The binder covers a largely hydrophobic patch of helices and loops, with charged side chains along its rim, on a thioesterase domain-containing protein from Halomonadaceae. Every structure and binding outcome described here comes from computation, not experiment.

Target sequence: MGSFGGVDVSQDEQTAEANGPGPEAWRTALSRFVNVIPHTRELGLEVIGVVPPEVTMRLPWRDELLGDTTRGLVHGGVLTMLLDTVCGSAVLCGLPSPEVCPTLDLRVDHYRPAVAGKPIMARARVLSVTESVVFTEGTLWQEPERPIARGIGNFMRLGPRNTPPGFVEALFGEVNDGANDHA

Starting design, a 65-residue helical minibinder: SDDERRKKELLLFLLMFEPFIKFYPDGEYREELKEILEEAKEFFKKRGKKEYVEMAEKFLKEYFS

Computed backbone of the complex, before any changes:
């Protein structure tokens, strides 16, 4: 487990999070992340809050979400995509340092359909970090305490050697563009 | 600004692209990934960022030609 997950007692008596990026920095970073993921970019997915290793998102209602216009039901693929995205976002903030971690497996239990006209809330958290896999859980709902779906997501750690140089800086928007803007 | 925001998004995309495409070589996202690579290429070309243009061109040639 990394410094954030180990709950090491520091001089500040908080978690390692007291010395790491703040909640707004994480919200901005994960908003950037979800806007570069294929197909989720156009849906207007919003990162509501980040308290590592937990992420909360909101998918505002959009007509493009409809799978069954006669019954006003949301595409099942939207729910799966949302769970994958919120769980993957939790991985980024739940590791000692962000890594590129593709989805190995996502198992979804569907409890009830999502209905048109309401946002879909999503929340996920890291359950466990091993050397090669991060385990997560996520929940979707439109009404409190009445989940639409629940997911268990496993993500492969590609590790530091396979994490591109500058990935963490890019995630947080800290790229040096002064020297390279006018080549 | 929207321009600065998109710049940062496209840089992140370029860095994430190759690890993802190698892990999912026949994934359902290939057309979208190609479109975003083309967007990144044009975005950085207009702004004189030769390094990032070359990166996008390399990926397009290697994975989509």
């Amino acid at each position: 487990m990394g410094s954030f997950g180990g709950v090491d007692v520091s001089q500040d008596e908080q978690t390692a999070e007291a010395n790491g990026p703040g909640p707004e920095a994480w919200r901005t970073a994960l908003s950037r992340f979800v806007n570069v993921i294929p197909h989720t970019r156009e849906l207007g997915l919003e990162v509501i809050g980040v308290v590592p290793p937990e992420v909360t998102m909101r998918l505002p209602w959009r007509d493009e979400l409809l799978g069954d216009t006669t019954r006003g039901l949301v595409h099942g693929g939207v729910l799966t995509m949302l769970l994958d995205t919120v769980c993957g976002s939790a991985v980024l903030c739940g590791l000692p340092s962000p890594e590129v971690c593709p989805t190995l497996d996502l198992r979804v239990d569907h409890y009830r359909p999502a209905v048109a006209g309401k946002p879909i809330m999503a929340r996920a958290r890291v359950l466990s970090v091993t050397e090669s896999v991060v385990f997560t859980e996520g929940t979707l709902w439109q009404e409190p305490e009445r989940p639409i779906a629940r997911g268990i997501g496993n993500f492969m750690r590609l590790g530091p050697r396979n994490t591109p140089p500058g990935f963490v800086e890019a995630l947080f928007g800290e790229v040096n563009d002064g020297a390279n803007d006018h080549a | 600004s929207d321009d600065e925001r998109r710049k940062k998004e496209l840089l992140l995309f370029l860095l994430m692209f190759e690890p993802f495409i190698k892990f999912y070589p026949d994934g359902e996202y290939r057309e979208e990934l190609k479109e975003i690579l083309e967007e990144a290429k044009e975005f950085f070309k207009k702004r004189g960022k030769k390094e990032y243009v070359e990166m996008a061109e390399k990926f397009l040639k290697e994975y989509f030609s």

The binder's first helix lies across target Phe33, Val36 and Phe167, while its second runs past target Pro38, His39 and Arg41. Each round applies script-chosen edits to the incumbent, the best design so far.

Q: How do K7H, K8V, L12W and P19L fare in round 1? In the binder's first helix, Lys7 forms a salt bridge with target Asp177, Lys8 meets target Arg32, Leu12 nestles among target Phe33, Val36, Phe167 and Leu171, and Pro19 touches target Val100.

A: Predicted binding is far weaker, and the starting design stays. No reliable placement emerges. Tryptophan may be too large for the leucine's pocket, though any of the edits could contribute.

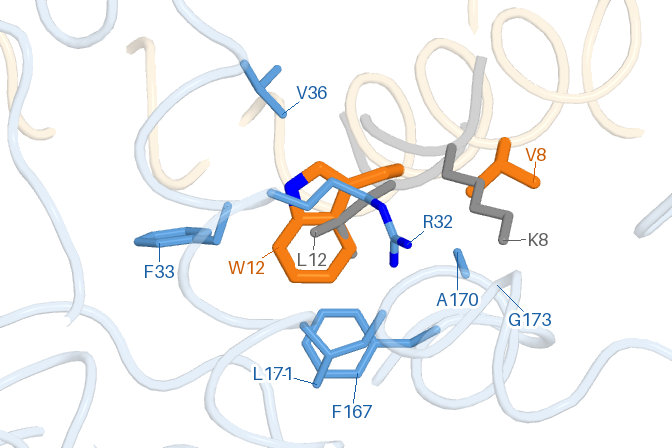
L12W and K8V near target Arg32, Phe33 and Phe167, with old side chains gray, new ones orange and target residues blue. Each close-up shows one of several predicted models, with close polar atoms joined by dashes; the text follows the consensus of the predictions, so the two can differ.

Q: What follows from G27P and I36R in round 2? In the binder's second helix, Gly27 has no lasting target contact and Ile36 only grazes target Val36.

A: The pair is computed to be favorable and enters the incumbent. Binder Arg36 hydrogen-bonds to the backbone of target Asn35 and rests against target Arg41 despite their like charges. That bond may help, as might proline stiffening the helix's start; their effects are not separated.

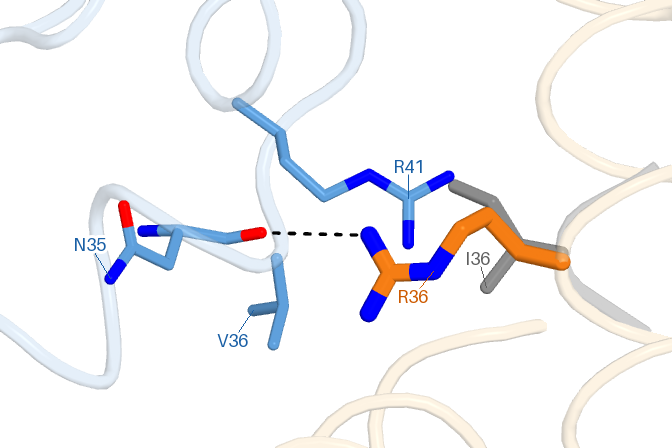
I36R beside target Asn35, Val36 and Arg41.

Q: What about K8Y, E9I, L15V and P19V in round 3? Binder Lys8 touches target Arg32 and Gly173, Glu9 hydrogen-bonds to target Asn35, Leu15 meets target Pro164 and Gly166, and Pro19 meets target Val100.

A: The set is rejected, with much weaker predicted binding. All the new side chains find contacts, but the binder shifts and its Leu11 leaves target Val175. Isoleucine also cannot make the glutamate's hydrogen bond, which may add to the cost.

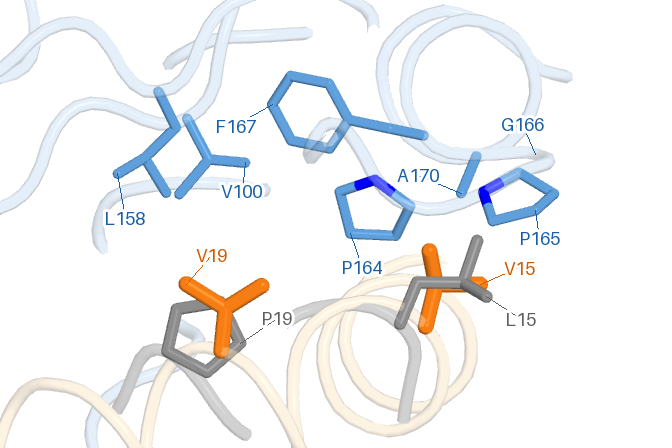
L15V and P19V near target Val100, Pro164 and Phe167.

Q: How does round 4 go, with L11F, L12I, M16V and L33F? Binder Leu11 touches target Ala170 and Val175, Leu12 fills its pocket, Met16 lies against target Phe33 and Phe167, and Leu33 brushes target Pro38.

A: These edits are computed to be highly unfavorable and are dropped. Binder Phe33 settles on target Pro38, but the other new side chains lose target Val175, Leu171 and Phe33. Isoleucine and valine branch near the backbone, so they probably reach into this surface less well.

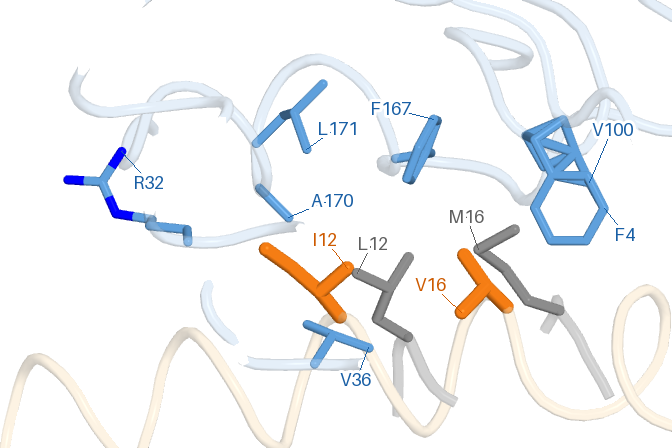
L12I and M16V near target Val36, Phe167 and Leu171.

Q: What do E9Y and L33Y do in round 5? Binder Glu9 hydrogen-bonds to target Asn35, and Leu33 lightly touches target Pro38.

A: They make predicted binding far weaker, so neither is kept. Binder Tyr9 trades target Asn35 for contact with Val36 and a hydrogen bond to Arg41, while binder Tyr33 meets target Pro38. The binder shifts, perhaps to accommodate the rings, and its Phe23 loses target Pro102.

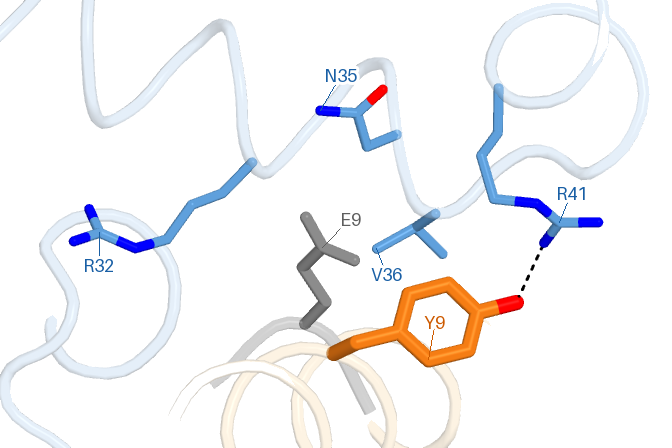
E9Y among target Arg32, Asn35, Val36 and Arg41.

Q: Where do E9Y, L11M, M16F and Y24N lead in round 6? Binder Glu9 contacts target Asn35, Leu11 target Val175, and Met16 target Phe33 and Phe167; the binder's loop residue Tyr24 skims target Asp84.

A: The incumbent stands, as the combination is computed to be very unfavorable. Without a dependable bound arrangement, contacts cannot explain why, although E9Y, shared with round 5, is a suspect.

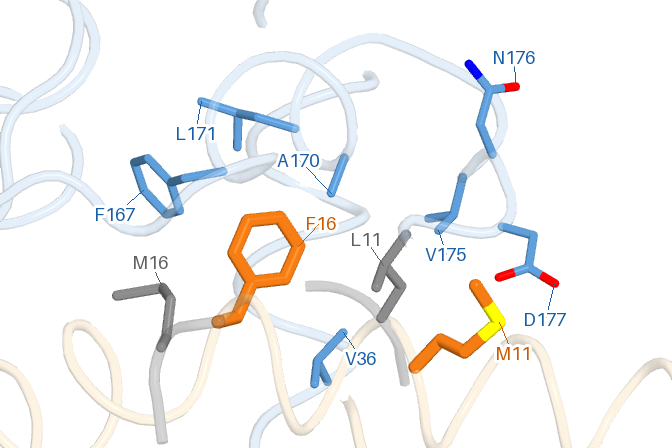
M16F and L11M near target Phe167, Ala170 and Val175.

Q: What happens with L12I, F23L, R36D and Y52E in round 7? Binder Leu12 occupies its pocket, Phe23 rests on target Pro102 and Met156, Arg36 bonds to target Asn35, and third-helix Tyr52 grazes target Asn176.

A: Predicted binding is much weaker, and the edits are discarded. The binder's position is uncertain. As in round 4, isoleucine may fit the pocket poorly despite matching leucine in size.

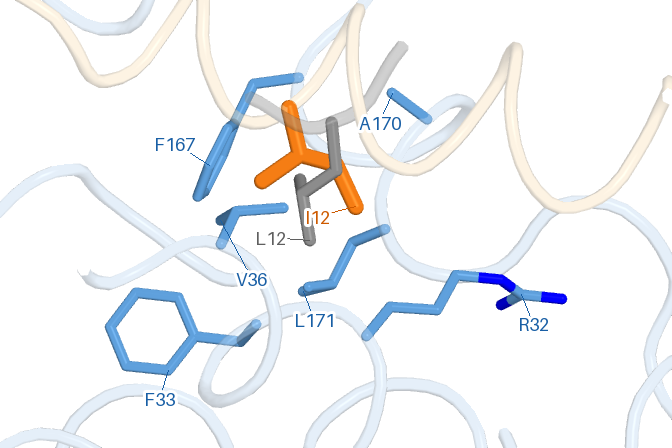
L12I among target Phe33, Val36, Phe167 and Leu171.

Q: How do K8R, F13Y, F23Y and L33P compare in round 8? Binder Lys8 lies against target Arg32, Phe13 against target Val36 and Phe23 against target Pro102, with Leu33 just reaching target Pro38.

A: Computed to be strongly unfavorable, this variant is set aside. It has no trustworthy placement. Proline could disrupt the binder's second helix, and the added hydroxyls may be costly to bury.

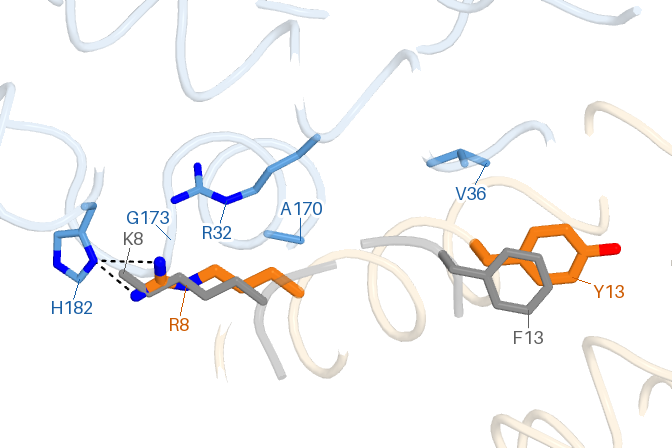
K8R and F13Y near target Arg32, Val36 and Gly173.

Q: What comes of E28Q and R36V in round 9? Binder Glu28 touches target His39, while Arg36 bonds to the backbone of target Asn35 and lies beside target Arg41.

A: Predicted binding is about the same, and the incumbent remains. Binder Gln28 makes no lasting contact, and the new valine meets target Pro38. The binder shifts so that its Arg6 bonds to target Asn35, possibly replacing what was lost.

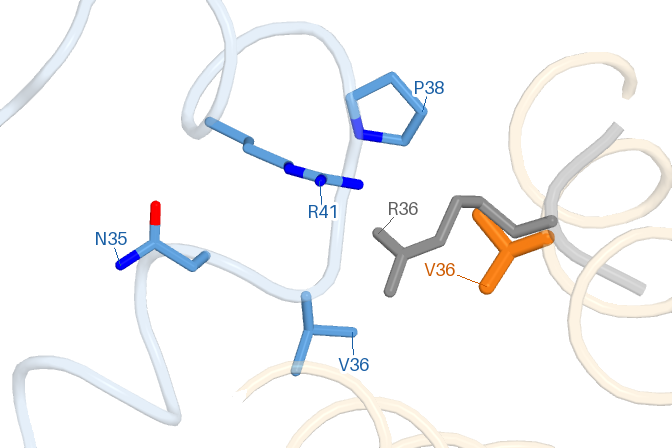
R36V beside target Asn35, Pro38 and Arg41.

Q: And L15M with M16Y in round 10? Binder Leu15 contacts target Pro164 and Gly166, and Met16 contacts target Phe33 and Phe167.

A: The pair is computed to be roughly neutral and is not carried forward. Binder Met15 meets target Gly166 and Phe167, while Tyr16 keeps the old contacts and adds target Val36, Ile37 and Val100. The binder also shifts, which may offset the broader packing.

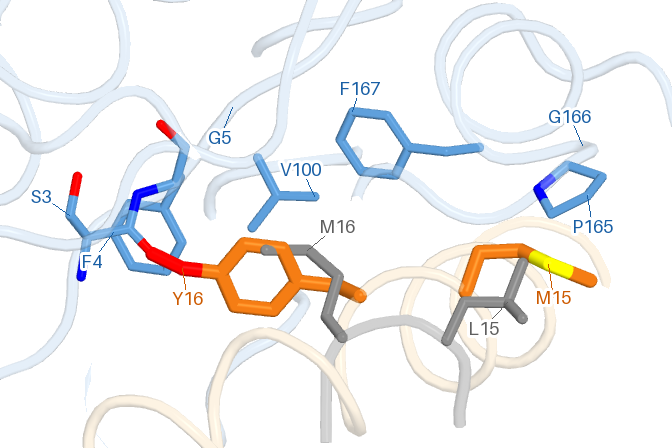
M16Y and L15M near target Val100, Gly166 and Phe167.

Q: What is the effect of K7Q, E9Q, L12M and F13I in round 11? Binder Lys7 now has no regular partner, Glu9 bonds to target Asn35, and both Leu12 and Phe13 press against target Val36.

A: Far weaker predicted binding leaves the incumbent in place. No convincing complex forms in the model. Reshaping neighboring hydrophobic side chains may spoil the fit around target Val36.

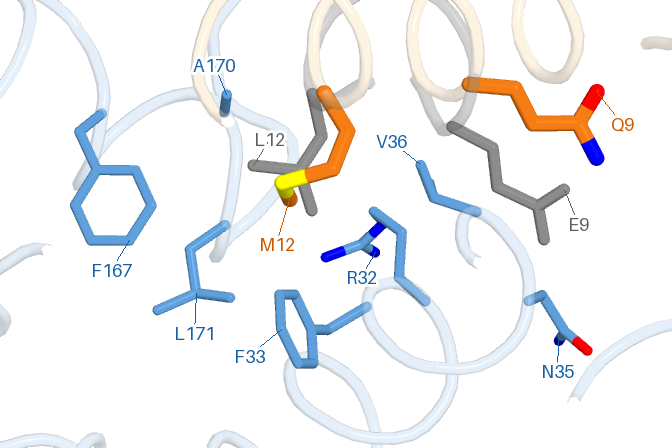
L12M and E9Q near target Asn35, Val36 and Phe167.

Q: How do L11A, L12P, E32S and R36E play out in round 12? Binder Leu11 and Leu12 both touch target Ala170, while Glu32 and Arg36 hydrogen-bond to the target backbone at His39 and Asn35, respectively.

A: They are computed to be very unfavorable and are not retained. Binder Glu36 gains a salt bridge with target Arg41, but the binder moves, and its Ala11, Pro12 and Ser32 make only glancing contact. Lost packing and a proline inside the first helix probably outweigh the charge pairing.

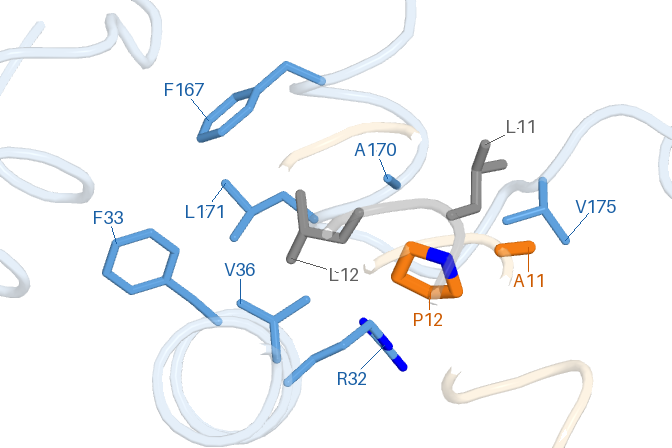
L12P and L11A near target Val36, Ala170 and Val175.

Q: What do L15A and R36H bring in round 13? Binder Leu15 sits on target Pro164 and Gly166, and Arg36 bonds to target Asn35.

A: Predicted binding is essentially unchanged, so the incumbent continues. Binder Ala15 scarcely reaches the target, while His36 bonds to the backbone of target Val36 and touches target Pro38. Bulk at binder position 15 appears dispensable.

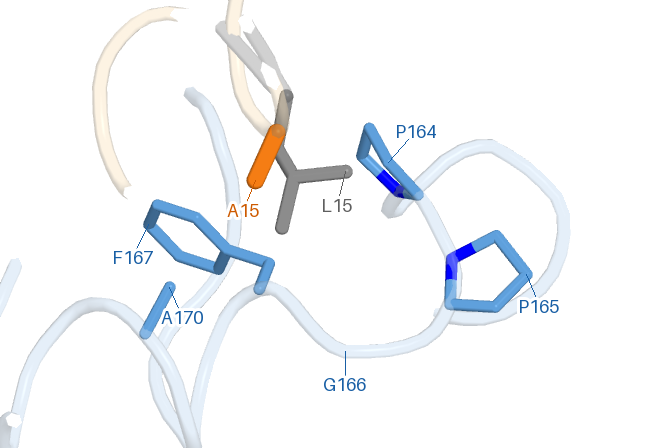
L15A near target Pro164, Phe167 and Ala170.

Q: What results from E9T, F20L, F23E and E32S in round 14? Binder Glu9 bonds to target Asn35, Phe20 covers target Val36 through Pro38, Phe23 meets target Pro102 and Met156, and Glu32 bonds to target His39.

A: Predicted binding is weaker, and the set is dropped. Binder Thr9 and Ser32 lack the old hydrogen bonds, and Leu20 only brushes target Val36. Binder Glu23 bonds to target Thr103 but sits near target Asp84, where repulsion may undercut the gain.

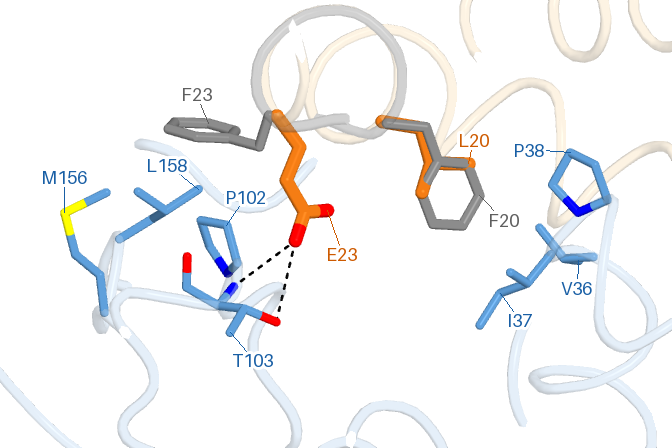
F23E and F20L near target Val36, Pro102 and Thr103.

Q: How do K8Q, L15V, P19L and F20L fare in round 15? Binder Lys8 lies against the like-charged target Arg32, Leu15 touches target Pro164 and Gly166, Pro19 touches target Val100, and Phe20 spans target Val36 through Pro38.

A: Predicted binding is stronger, and all four edits join the incumbent. Binder Gln8 keeps its contacts without the repulsion, Val15 meets target Phe167 and Ala170, and Leu19 covers target Val100 and Pro164, although Leu20 makes only faint contact. Charge relief and a more regular helix are plausible reasons. L15V, P19L and F20L each appeared in rejected sets, so context seems to matter.

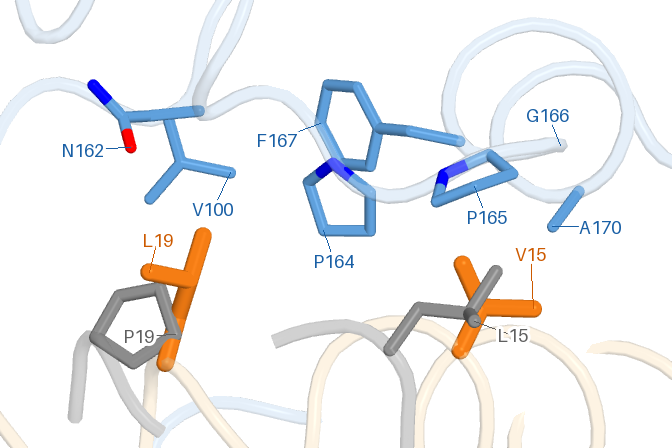
L15V and P19L near target Val100, Pro164, Phe167 and Ala170.

Q: What about R5E and F59Y in round 16? Neither Arg5 in the binder's first helix nor Phe59 in its third touches the target consistently.

A: The computed effect is close to neutral, and neither edit is adopted. Binder Glu5 forms a salt bridge with target Arg32, while Tyr59 stays off the interface. Competition from water may limit the value of a bridge at the rim.

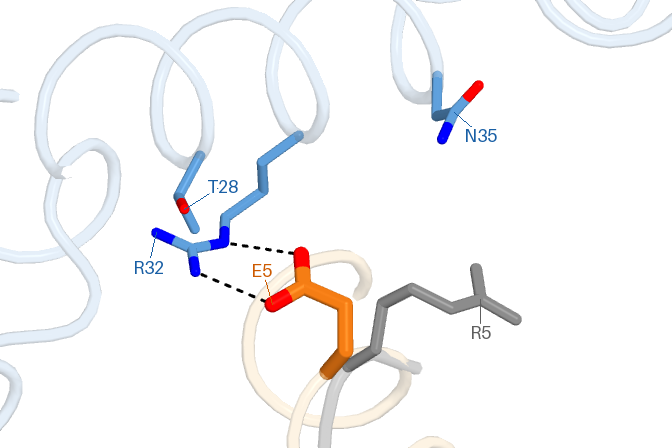
R5E near target Thr28, Arg32 and Asn35.

Q: Where do L19P, L20R, E32G and R36N lead in round 17? Binder Leu19 rests on target Val100 and Pro164, Leu20 skims target Val36 through Pro38, and Glu32 and Arg36 bond to the target backbone.

A: The set is computed to be highly unfavorable, and the incumbent holds. Binder Asn36 bonds to target Val36, but Pro19 loses target Val100, Gly32 loses the bond to target His39, and Arg20 brings charge against hydrophobic target Ile37. That mismatch may be costly, and proline and glycine could loosen the helices.

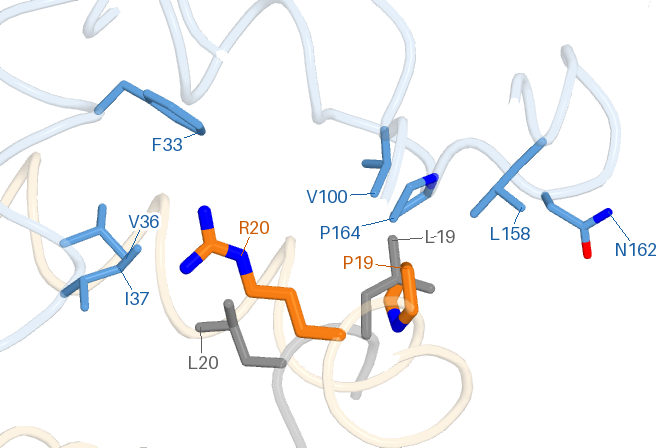
L19P and L20R near target Ile37, Val100 and Pro164.

The best design overall comes from round 15 and carries K8Q, L15V, P19L, F20L, G27P and I36R. Its interface is modelled with confidence, and its predicted binding is far stronger than the starting design's.

Final sequence: SDDERRKQELLLFLVMFELLIKFYPDPEYREELKERLEEAKEFFKKRGKKEYVEMAEKFLKEYFS

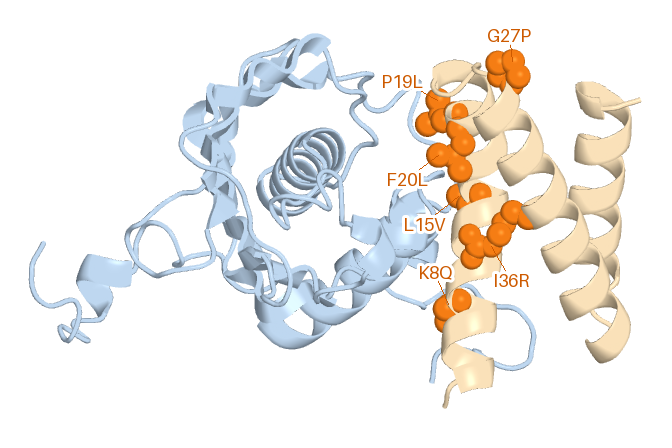
The final complex, with the target pale blue, the binder pale orange and side chains that differ from the start as orange spheres.

The predictions favor a hydrophobic first helix, with binder Leu12 in the pocket lined by target Phe33, Val36, Phe167 and Leu171, supported by binder Leu11, Phe13 and Met16. Every set replacing Leu12 has far weaker predicted binding, though none changes it alone. As a group, neutral Gln8, compact Val15 and leucines at binder positions 19 and 20 suit this face, with Phe23 covering target Pro102.

At the rim, the predictions favor binder Glu9 bonding to target Asn35, and binder Glu32 and Arg36 bonding to the target backbone, though position 36 also appears to accept valine or histidine. They argue against proline or glycine in the middle of the contacting helices, larger rings at binder positions 9 and 33, charge at binder positions 20 and 23, and giving up hydrophobic fit for a salt bridge.